The surface that this nanobody covers on RraB, a ribonuclease E inhibitor from Actinomycetes, combines a largely hydrophobic helix face, strands rich in aromatic and acidic side chains, and a neighbouring loop. Every structure and every effect on binding described here is computed, not measured.

Target sequence: MGWSLRTMLSRFDRRPIDPEERSPQLGLKYKDLMLLDAIQKQGGDLLAPRHVLHYLYFASSGAAARARDELVAAGWHAQARDPLSEYPDQWGVVAEQHDVVLEPDFVRTATDLMEAVAARGDGEYDGWEASA

Starting nanobody: QVQLVESGGGSVQAGGSLRLSCAASGSISSIATMAWFRQAPGKGREGVAVISLGTYYADAVKGRFTISQDNAKNTLYLQMNSLKPEDTAMYYCAAAKAVLLGKRLFSTDSYDYWGQGTQVTVSS

Predicted starting complex, target first:
Amino acid sequence: MGWSLRTMLSRFDRRPIDPEERSPQLGLKYKDLMLLDAIQKQGGDLLAPRHVLHYLYFASSGAAARARDELVAAGWHAQARDPLSEYPDQWGVVAEQHDVVLEPDFVRTATDLMEAVAARGDGEYDGWEASA
Amino acid sequence: QVQLVESGGGSVQAGGSLRLSCAASGSISSIATMAWFRQAPGKGREGVAVISLGTYYADAVKGRFTISQDNAKNTLYLQMNSLKPEDTAMYYCAAAKAVLLGKRLFSTDSYDYWGQGTQVTVSS
């Protein structure tokens, strides 16, 4: 059975939804469904291959380097980055994959991994983006 | 290519209001995030307000500024109320292809397109 983003999001029309709550149909957090909806509304075909990036931040360059290594071991192209100028005490990790389809299972597995990696390093998972 | 053209800047006394506009043209269907940044004399460019999945504001302007957009006119607005001399800056419209979240909302490096800016001067 294929999934429908419109059906998953139709519940937002009836009552307030906690963005951190998971959809029972797909196991995705509603904030990730909202992001998928925004990508599709931008004129994107969610079945098209995409470049996906995930952003994590840590309080030290050492924690960032260890998180990068975990993500590389998990099959991601990951780089540790110097802090953004606006957040000079937060060392970044960017994890990316190319030519992927934003299937619900992929998004759920990816975001769960990023949150776990962030938690192990006492860092923050700051979300993801995909180029259309 | 996307072009962004700001307007609506000017001089006002403290406590006054201004509304900035940013007209977007070109390949605007590729744009997912729009924002206002500002740069005061001698300072770096800083984020002011962003529309992405929601609306987001710098702490210094919360409650005083409102970002909005009119998709039919491809125009971004910044309503600035209760203006202070500290709000004096060149204000820039910015746009990104990505739906930005988190720290990227207020990072200049995350934005693909920039306007030329419009000056806002608030006198005491």

Residues are numbered sequentially along each chain, not by an antibody scheme. Each design mutates the parent, meaning the best nanobody so far.

## Design 1: K103F

Binder Lys103, in CDR3, lies against target Tyr57, Tyr87, Gln90 and Asp126, with a salt bridge to Glu124 and a backbone hydrogen bond to Asp126. What does phenylalanine do here?

Result: Predicted binding is much weaker, and the parent stays. The ring keeps the same neighbours and backbone bond, but the salt bridge disappears and the binder shifts. Aromatic packing probably cannot replace a positive charge beside acidic residues.

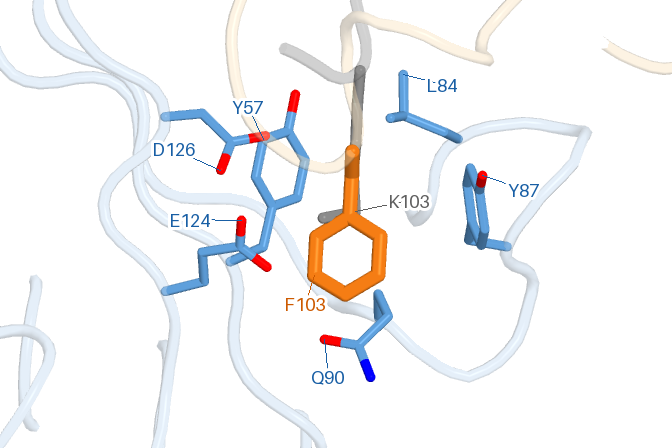
K103F near target Tyr57, Tyr87 and Glu124, with the old side chain gray, the new one orange and target residues blue. Throughout, dashed lines are the polar contacts of just the one model drawn; the text counts only contacts that most of the models share.

## Design 2: V99F

Binder Val99, in CDR3, touches Leu35 on the target helix. What follows from putting phenylalanine there?

Result: Predicted affinity rises, and V99F is carried forward. Phe99 reaches target Ala38 and Ile39 as well as Leu35. Binder Ile31 replaces Lys97 in hydrogen bonding to target Gln42, and binder Ser107 bonds to target Glu86. In this parent, either wider hydrophobic coverage or these accompanying adjustments may account for the gain.

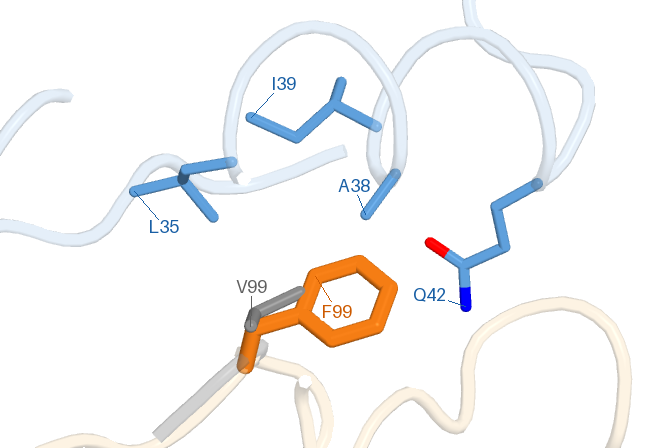
V99F beside target Leu35, Ala38 and Ile39.

## Design 3: K103L

Leucine replaces binder Lys103, the partner of target Glu124. How does an aliphatic side chain fare?

Result: The design is predicted to bind more weakly and is dropped. Leu103 preserves the packing and backbone bond but forms no salt bridge, again suggesting that charge matters. Binder Phe99 also loses target Ile39, and new contacts elsewhere do not compensate.

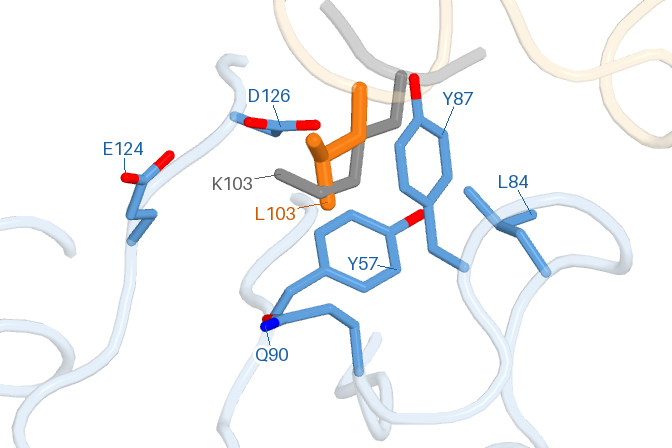
K103L among target Tyr57, Tyr87 and Glu124.

## Design 4: L101T

Binder Leu101, in CDR3, only grazes target Leu35, Asp126 and Trp128. What happens with the smaller, polar threonine?

Result: Predicted binding is essentially unchanged, so the parent remains. Thr101 hydrogen bonds to the backbone of target Asp126, which may only repay the cost of taking polar groups out of water.

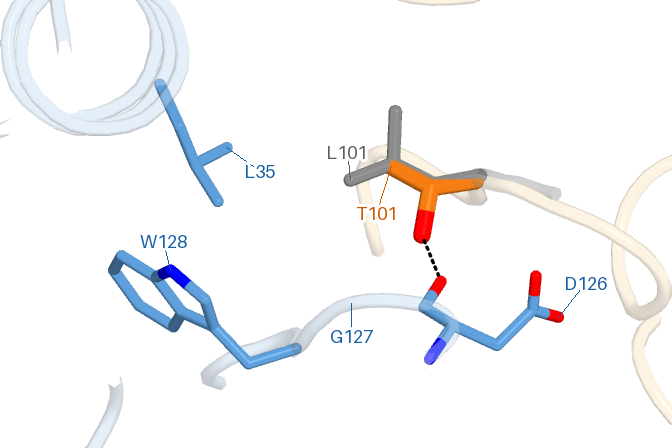
L101T near target Leu35, Asp126 and Trp128.

## Design 5: D109G

Binder Asp109, in CDR3, brushes target Leu84. Does removing its side chain matter?

Result: Predicted affinity holds level, and the mutation is not kept. Gly109 makes no stable target contact, and the aspartate probably contributes little.

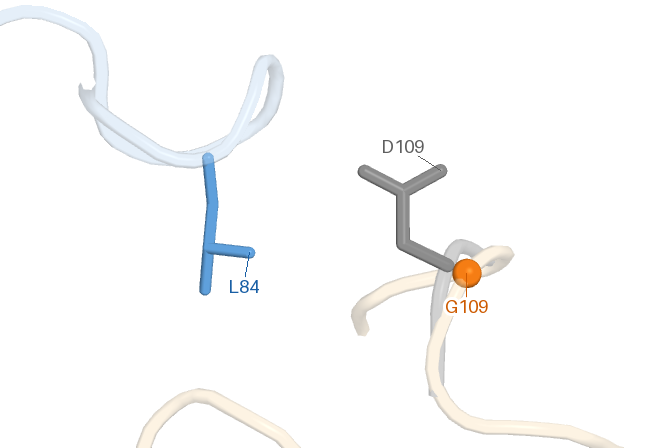
D109G beside target Leu84.

## Design 6: F99M

Binder Phe99 covers target Leu35, Ala38 and Ile39. How does flexible methionine compare?

Result: The modelled interaction gets weaker, and Phe99 stays. Met99 touches target Leu35 and Ala38 but not Ile39. The binder also shifts, moving its Leu53 from target Leu35 to Met34. This repositioning may matter more than the lost reach.

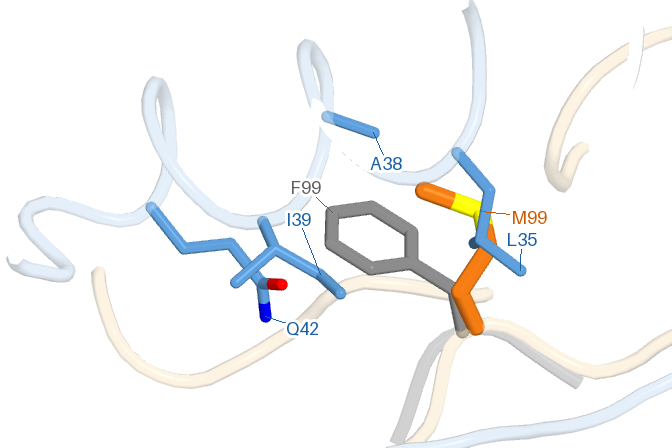
F99M beside target Leu35, Ala38 and Ile39.

## Design 7: K103E

Binder Lys103 sits by target Glu124 and Asp126. What is the effect of reversing its charge?

Result: Predicted affinity falls sharply, and the parent is retained. The binder cannot be placed reliably, so its contacts are unknown. Repulsion between glutamate and the target's acids is a likely cause.

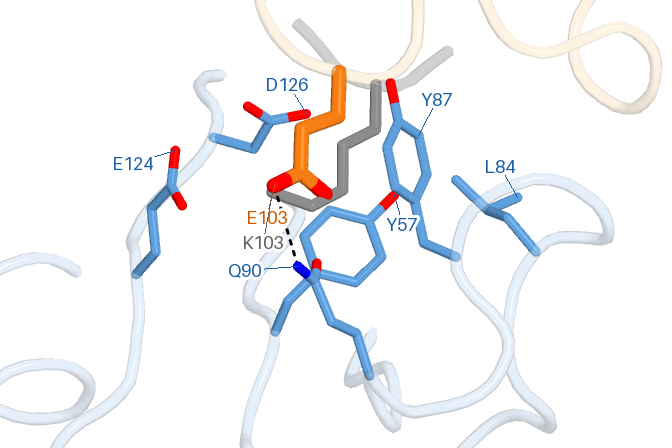
K103E with target Tyr57, Glu124 and Asp126.

## Design 8: I31N, L100Y, D109Q

Binder Ile31, in CDR1, makes a backbone hydrogen bond to target Gln42. In CDR3, Leu100 skims target Glu129 and binder Asp109 skims target Leu84. What if they become asparagine, tyrosine and glutamine, respectively?

Result: The combination is predicted to diminish binding greatly and is discarded. Asn31 loses the bond, and all three new residues touch the target only faintly. Binder Phe99 loses target Ile39, while binder Lys103 gains a hydrogen bond to target Gln90. These modest changes do not clearly explain the drop, and no single mutation can be blamed.

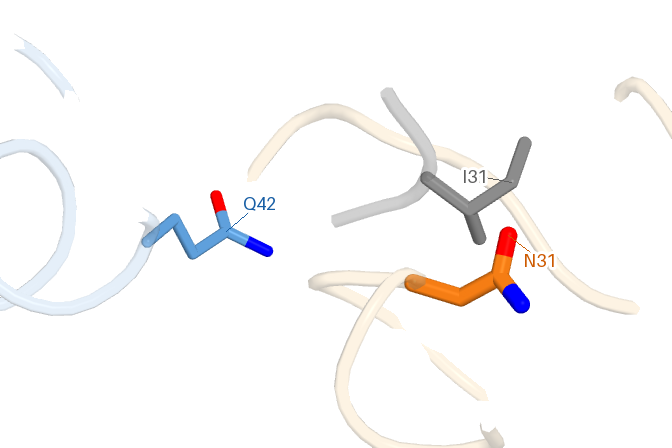
I31N beside target Gln42.

## Design 9: K103P

Binder Lys103 engages target Glu124 through its side chain and Asp126 through a backbone bond. How does proline behave here?

Result: Predicted binding is far weaker, leaving the parent in place. No dependable bound arrangement emerges. Proline lacks both the charge and a backbone amide hydrogen, and it may also distort the loop.

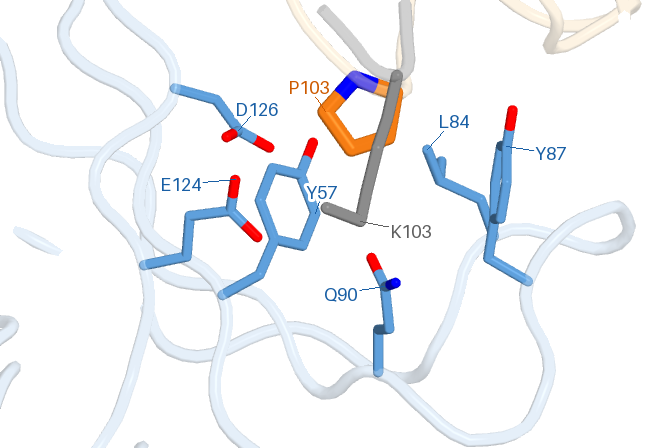
K103P with target Tyr87, Glu124 and Asp126.

## Design 10: A98V

Binder Ala98, in CDR3, rests against target Glu129. What does the bulkier valine do?

Result: The design is predicted to bind more tightly and becomes the parent. Val98 touches target Ser131 as well as Glu129, and binder Arg104 gains a hydrogen bond to target Tyr55. The branched side chain probably fills spare room along the strand.

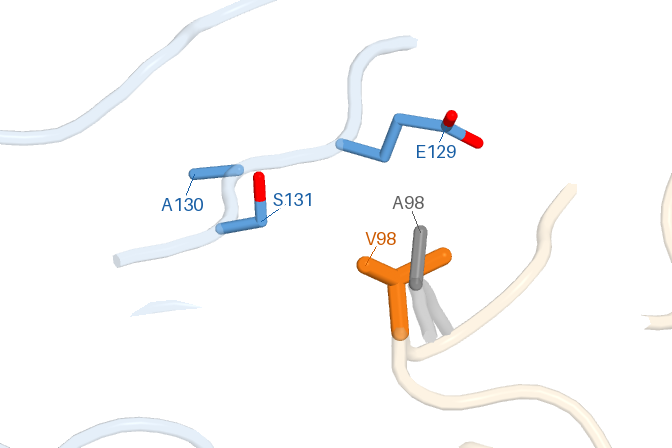
A98V beside target Glu129, Ala130 and Ser131.

## Design 11: L101T, G102E, T108P

In CDR3, binder Leu101 lightly touches target Leu35, Asp126 and Trp128. Binder Gly102 and Thr108 just reach target Asp126 and Glu86, respectively. What do threonine, glutamate and proline do together?

Result: The modelled interaction gets stronger, and all three are carried forward. Thr101 lies along target Asp126 through Glu129, forming backbone and side-chain hydrogen bonds with Glu129. Binder Glu102 makes a backbone bond to target Asp126 despite their like charges, while binder Pro108 stays peripheral. Binder Lys103 bonds to target Gln90 and binder Arg104 packs against target Glu129, though binder Ser107 loosens from target Leu84.

The loop may now fit the strand more closely. L101T alone is neutral in an earlier parent, so the credit belongs to the combination.

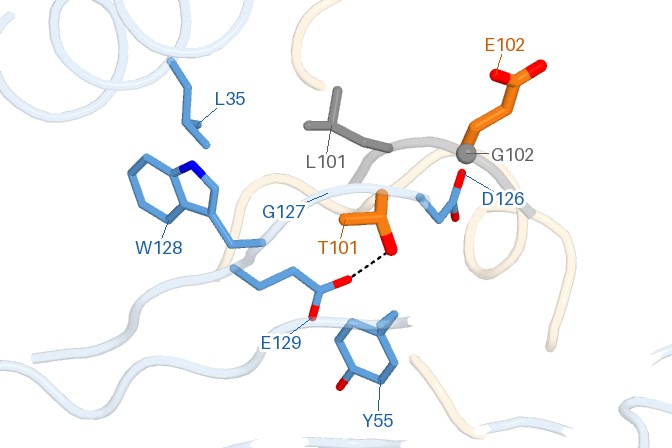
L101T and G102E along target Asp126, Gly127, Trp128 and Glu129.

## Design 12: F99L

Binder Phe99 now contacts target Leu35, Ala38, Ile39 and Gln42. What changes with leucine?

Result: Predicted affinity is about the same, and the parent stands. Leu99 keeps only target Leu35 and Ala38, and binder Ile31 loses its bond to target Gln42. Full coverage of the helix seems dispensable in this parent.

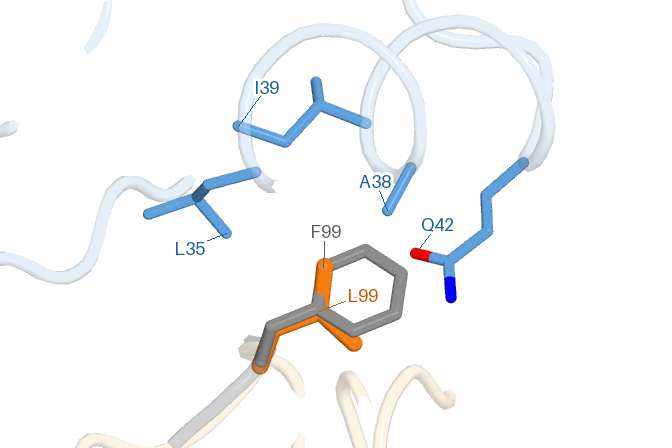
F99L beside target Leu35, Ala38, Ile39 and Gln42.

## Design 13: F99V

Binder Phe99 spans the target helix from Leu35 to Gln42. What happens when the original valine returns?

Result: The modelled interaction is comparable, and Phe99 is retained. Val99 touches only target Leu35, but binder Ser30 and Lys97 replace Ile31 in bonding to target Gln42, and binder Leu53 reaches target Met34. Phenylalanine's earlier advantage apparently depends on context, perhaps fading once the loop has more support on the strand.

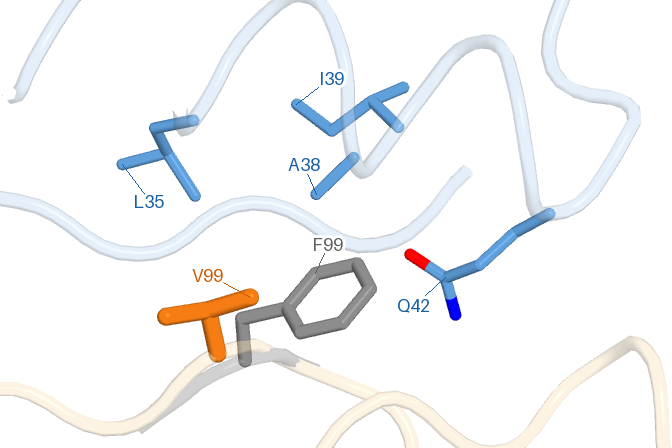
F99V beside target Leu35, Ala38, Ile39 and Gln42.

## Design 14: F106Y

Binder Phe106, in CDR3, has glancing contact with target Glu86. What does an added hydroxyl do?

Result: Predicted binding hardly moves, and the parent stays. Tyr106 remains marginal, although binder Leu53 picks up target Met34. The hydroxyl seems to find no partner on the target.

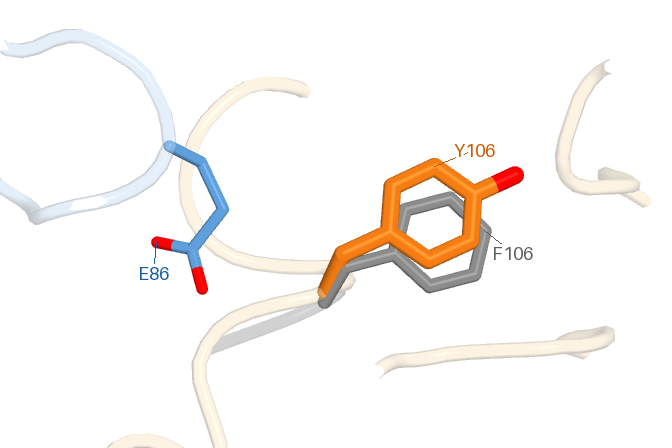
F106Y near target Glu86.

## Design 15: K103D

Binder Lys103 now hydrogen bonds to target Gln90 while still pairing with Glu124 and touching Tyr57, Tyr87 and Asp126. How does aspartate fare in this setting?

Result: The design is predicted to bind far more weakly and is set aside. Its placement is too uncertain to assign contacts. As with glutamate, a lost salt bridge and charge repulsion are plausible causes.

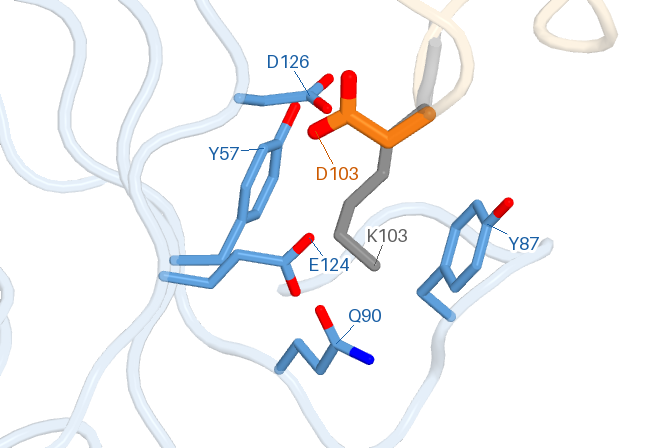
K103D, laid onto the parent's pose, with target Gln90, Glu124 and Asp126.

## Design 16: F99W

Binder Phe99 lies over target Leu35, Ala38, Ile39 and Gln42. What comes of a larger ring system?

Result: Predicted affinity is little changed, so tryptophan is not adopted. Trp99 keeps those contacts and adds target Ala132, while binder Arg104 loses its hydrogen bond to target Tyr55. The changes may offset each other, or extra coverage may simply add little.

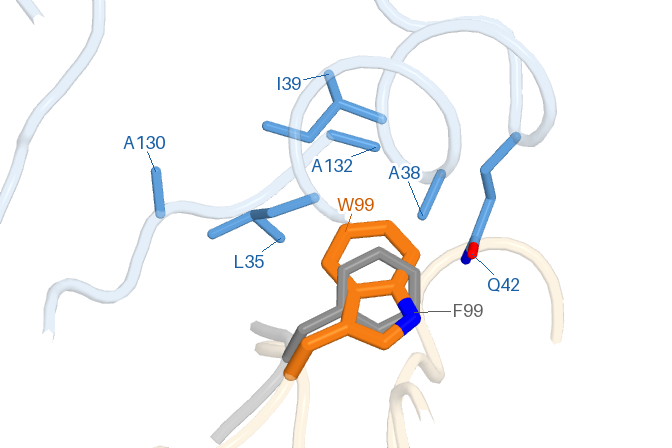
F99W near target Leu35, Ile39, Gln42 and Ala132.

## Design 17: S107T

Binder Ser107, in CDR3, sits in loose contact with target Leu84 and Glu86. Does threonine's extra methyl group matter?

Result: Predicted binding stays much as it is, and Ser107 remains. Thr107 is similarly loose, though binder Leu53 gains contact with target Met34. The position is probably too peripheral for so small a change to count.

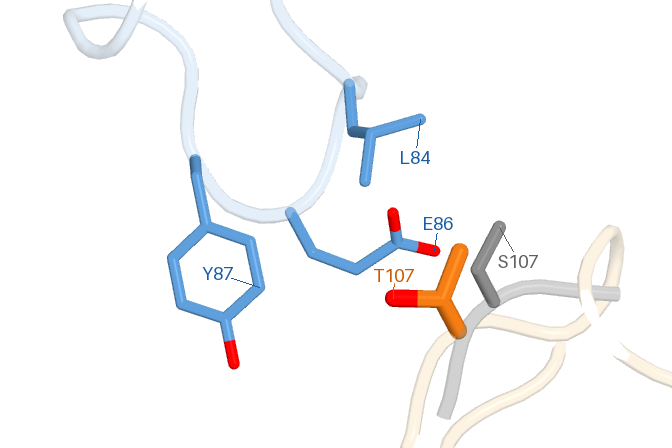
S107T near target Leu84, Glu86 and Tyr87.

## What the predictions favor

Design 11 is the best overall, carrying A98V, V99F, L101T, G102E and T108P. It is predicted to bind far more tightly than the starting nanobody, and its interface is modelled with confidence.

Final nanobody: QVQLVESGGGSVQAGGSLRLSCAASGSISSIATMAWFRQAPGKGREGVAVISLGTYYADAVKGRFTISQDNAKNTLYLQMNSLKPEDTAMYYCAAAKVFLTEKRLFSPDSYDYWGQGTQVTVSS

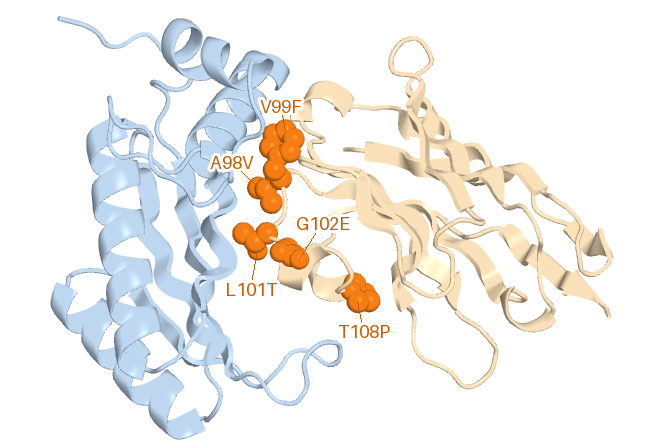
The final complex, with the target pale blue, the binder pale orange and side chains that differ from the start as orange spheres.

The predictions favor a binder whose CDR3 follows the target's acidic strand. The clearest preference is for lysine at binder position 103, where its hydrocarbon stem can lie against target Tyr57 and Tyr87 while its charge pairs with Glu124. Binder Arg104, never mutated here, adds a salt bridge to target Glu129. Around these, the predictions favor a small branched valine at binder position 98 and a hydrogen-bonding threonine at 101, the latter showing a benefit only alongside Glu102 and Pro108.

Binder position 99 presents a hydrophobic side chain to the helix around target Leu35. Phenylalanine, leucine, valine and tryptophan fare alike in the final background, whereas methionine is disfavored in an earlier one. The single mutations at peripheral binder positions 106, 107 and 109 make little difference. Above all, the predictions argue against replacing Lys103 with a hydrophobic residue, an acid or proline.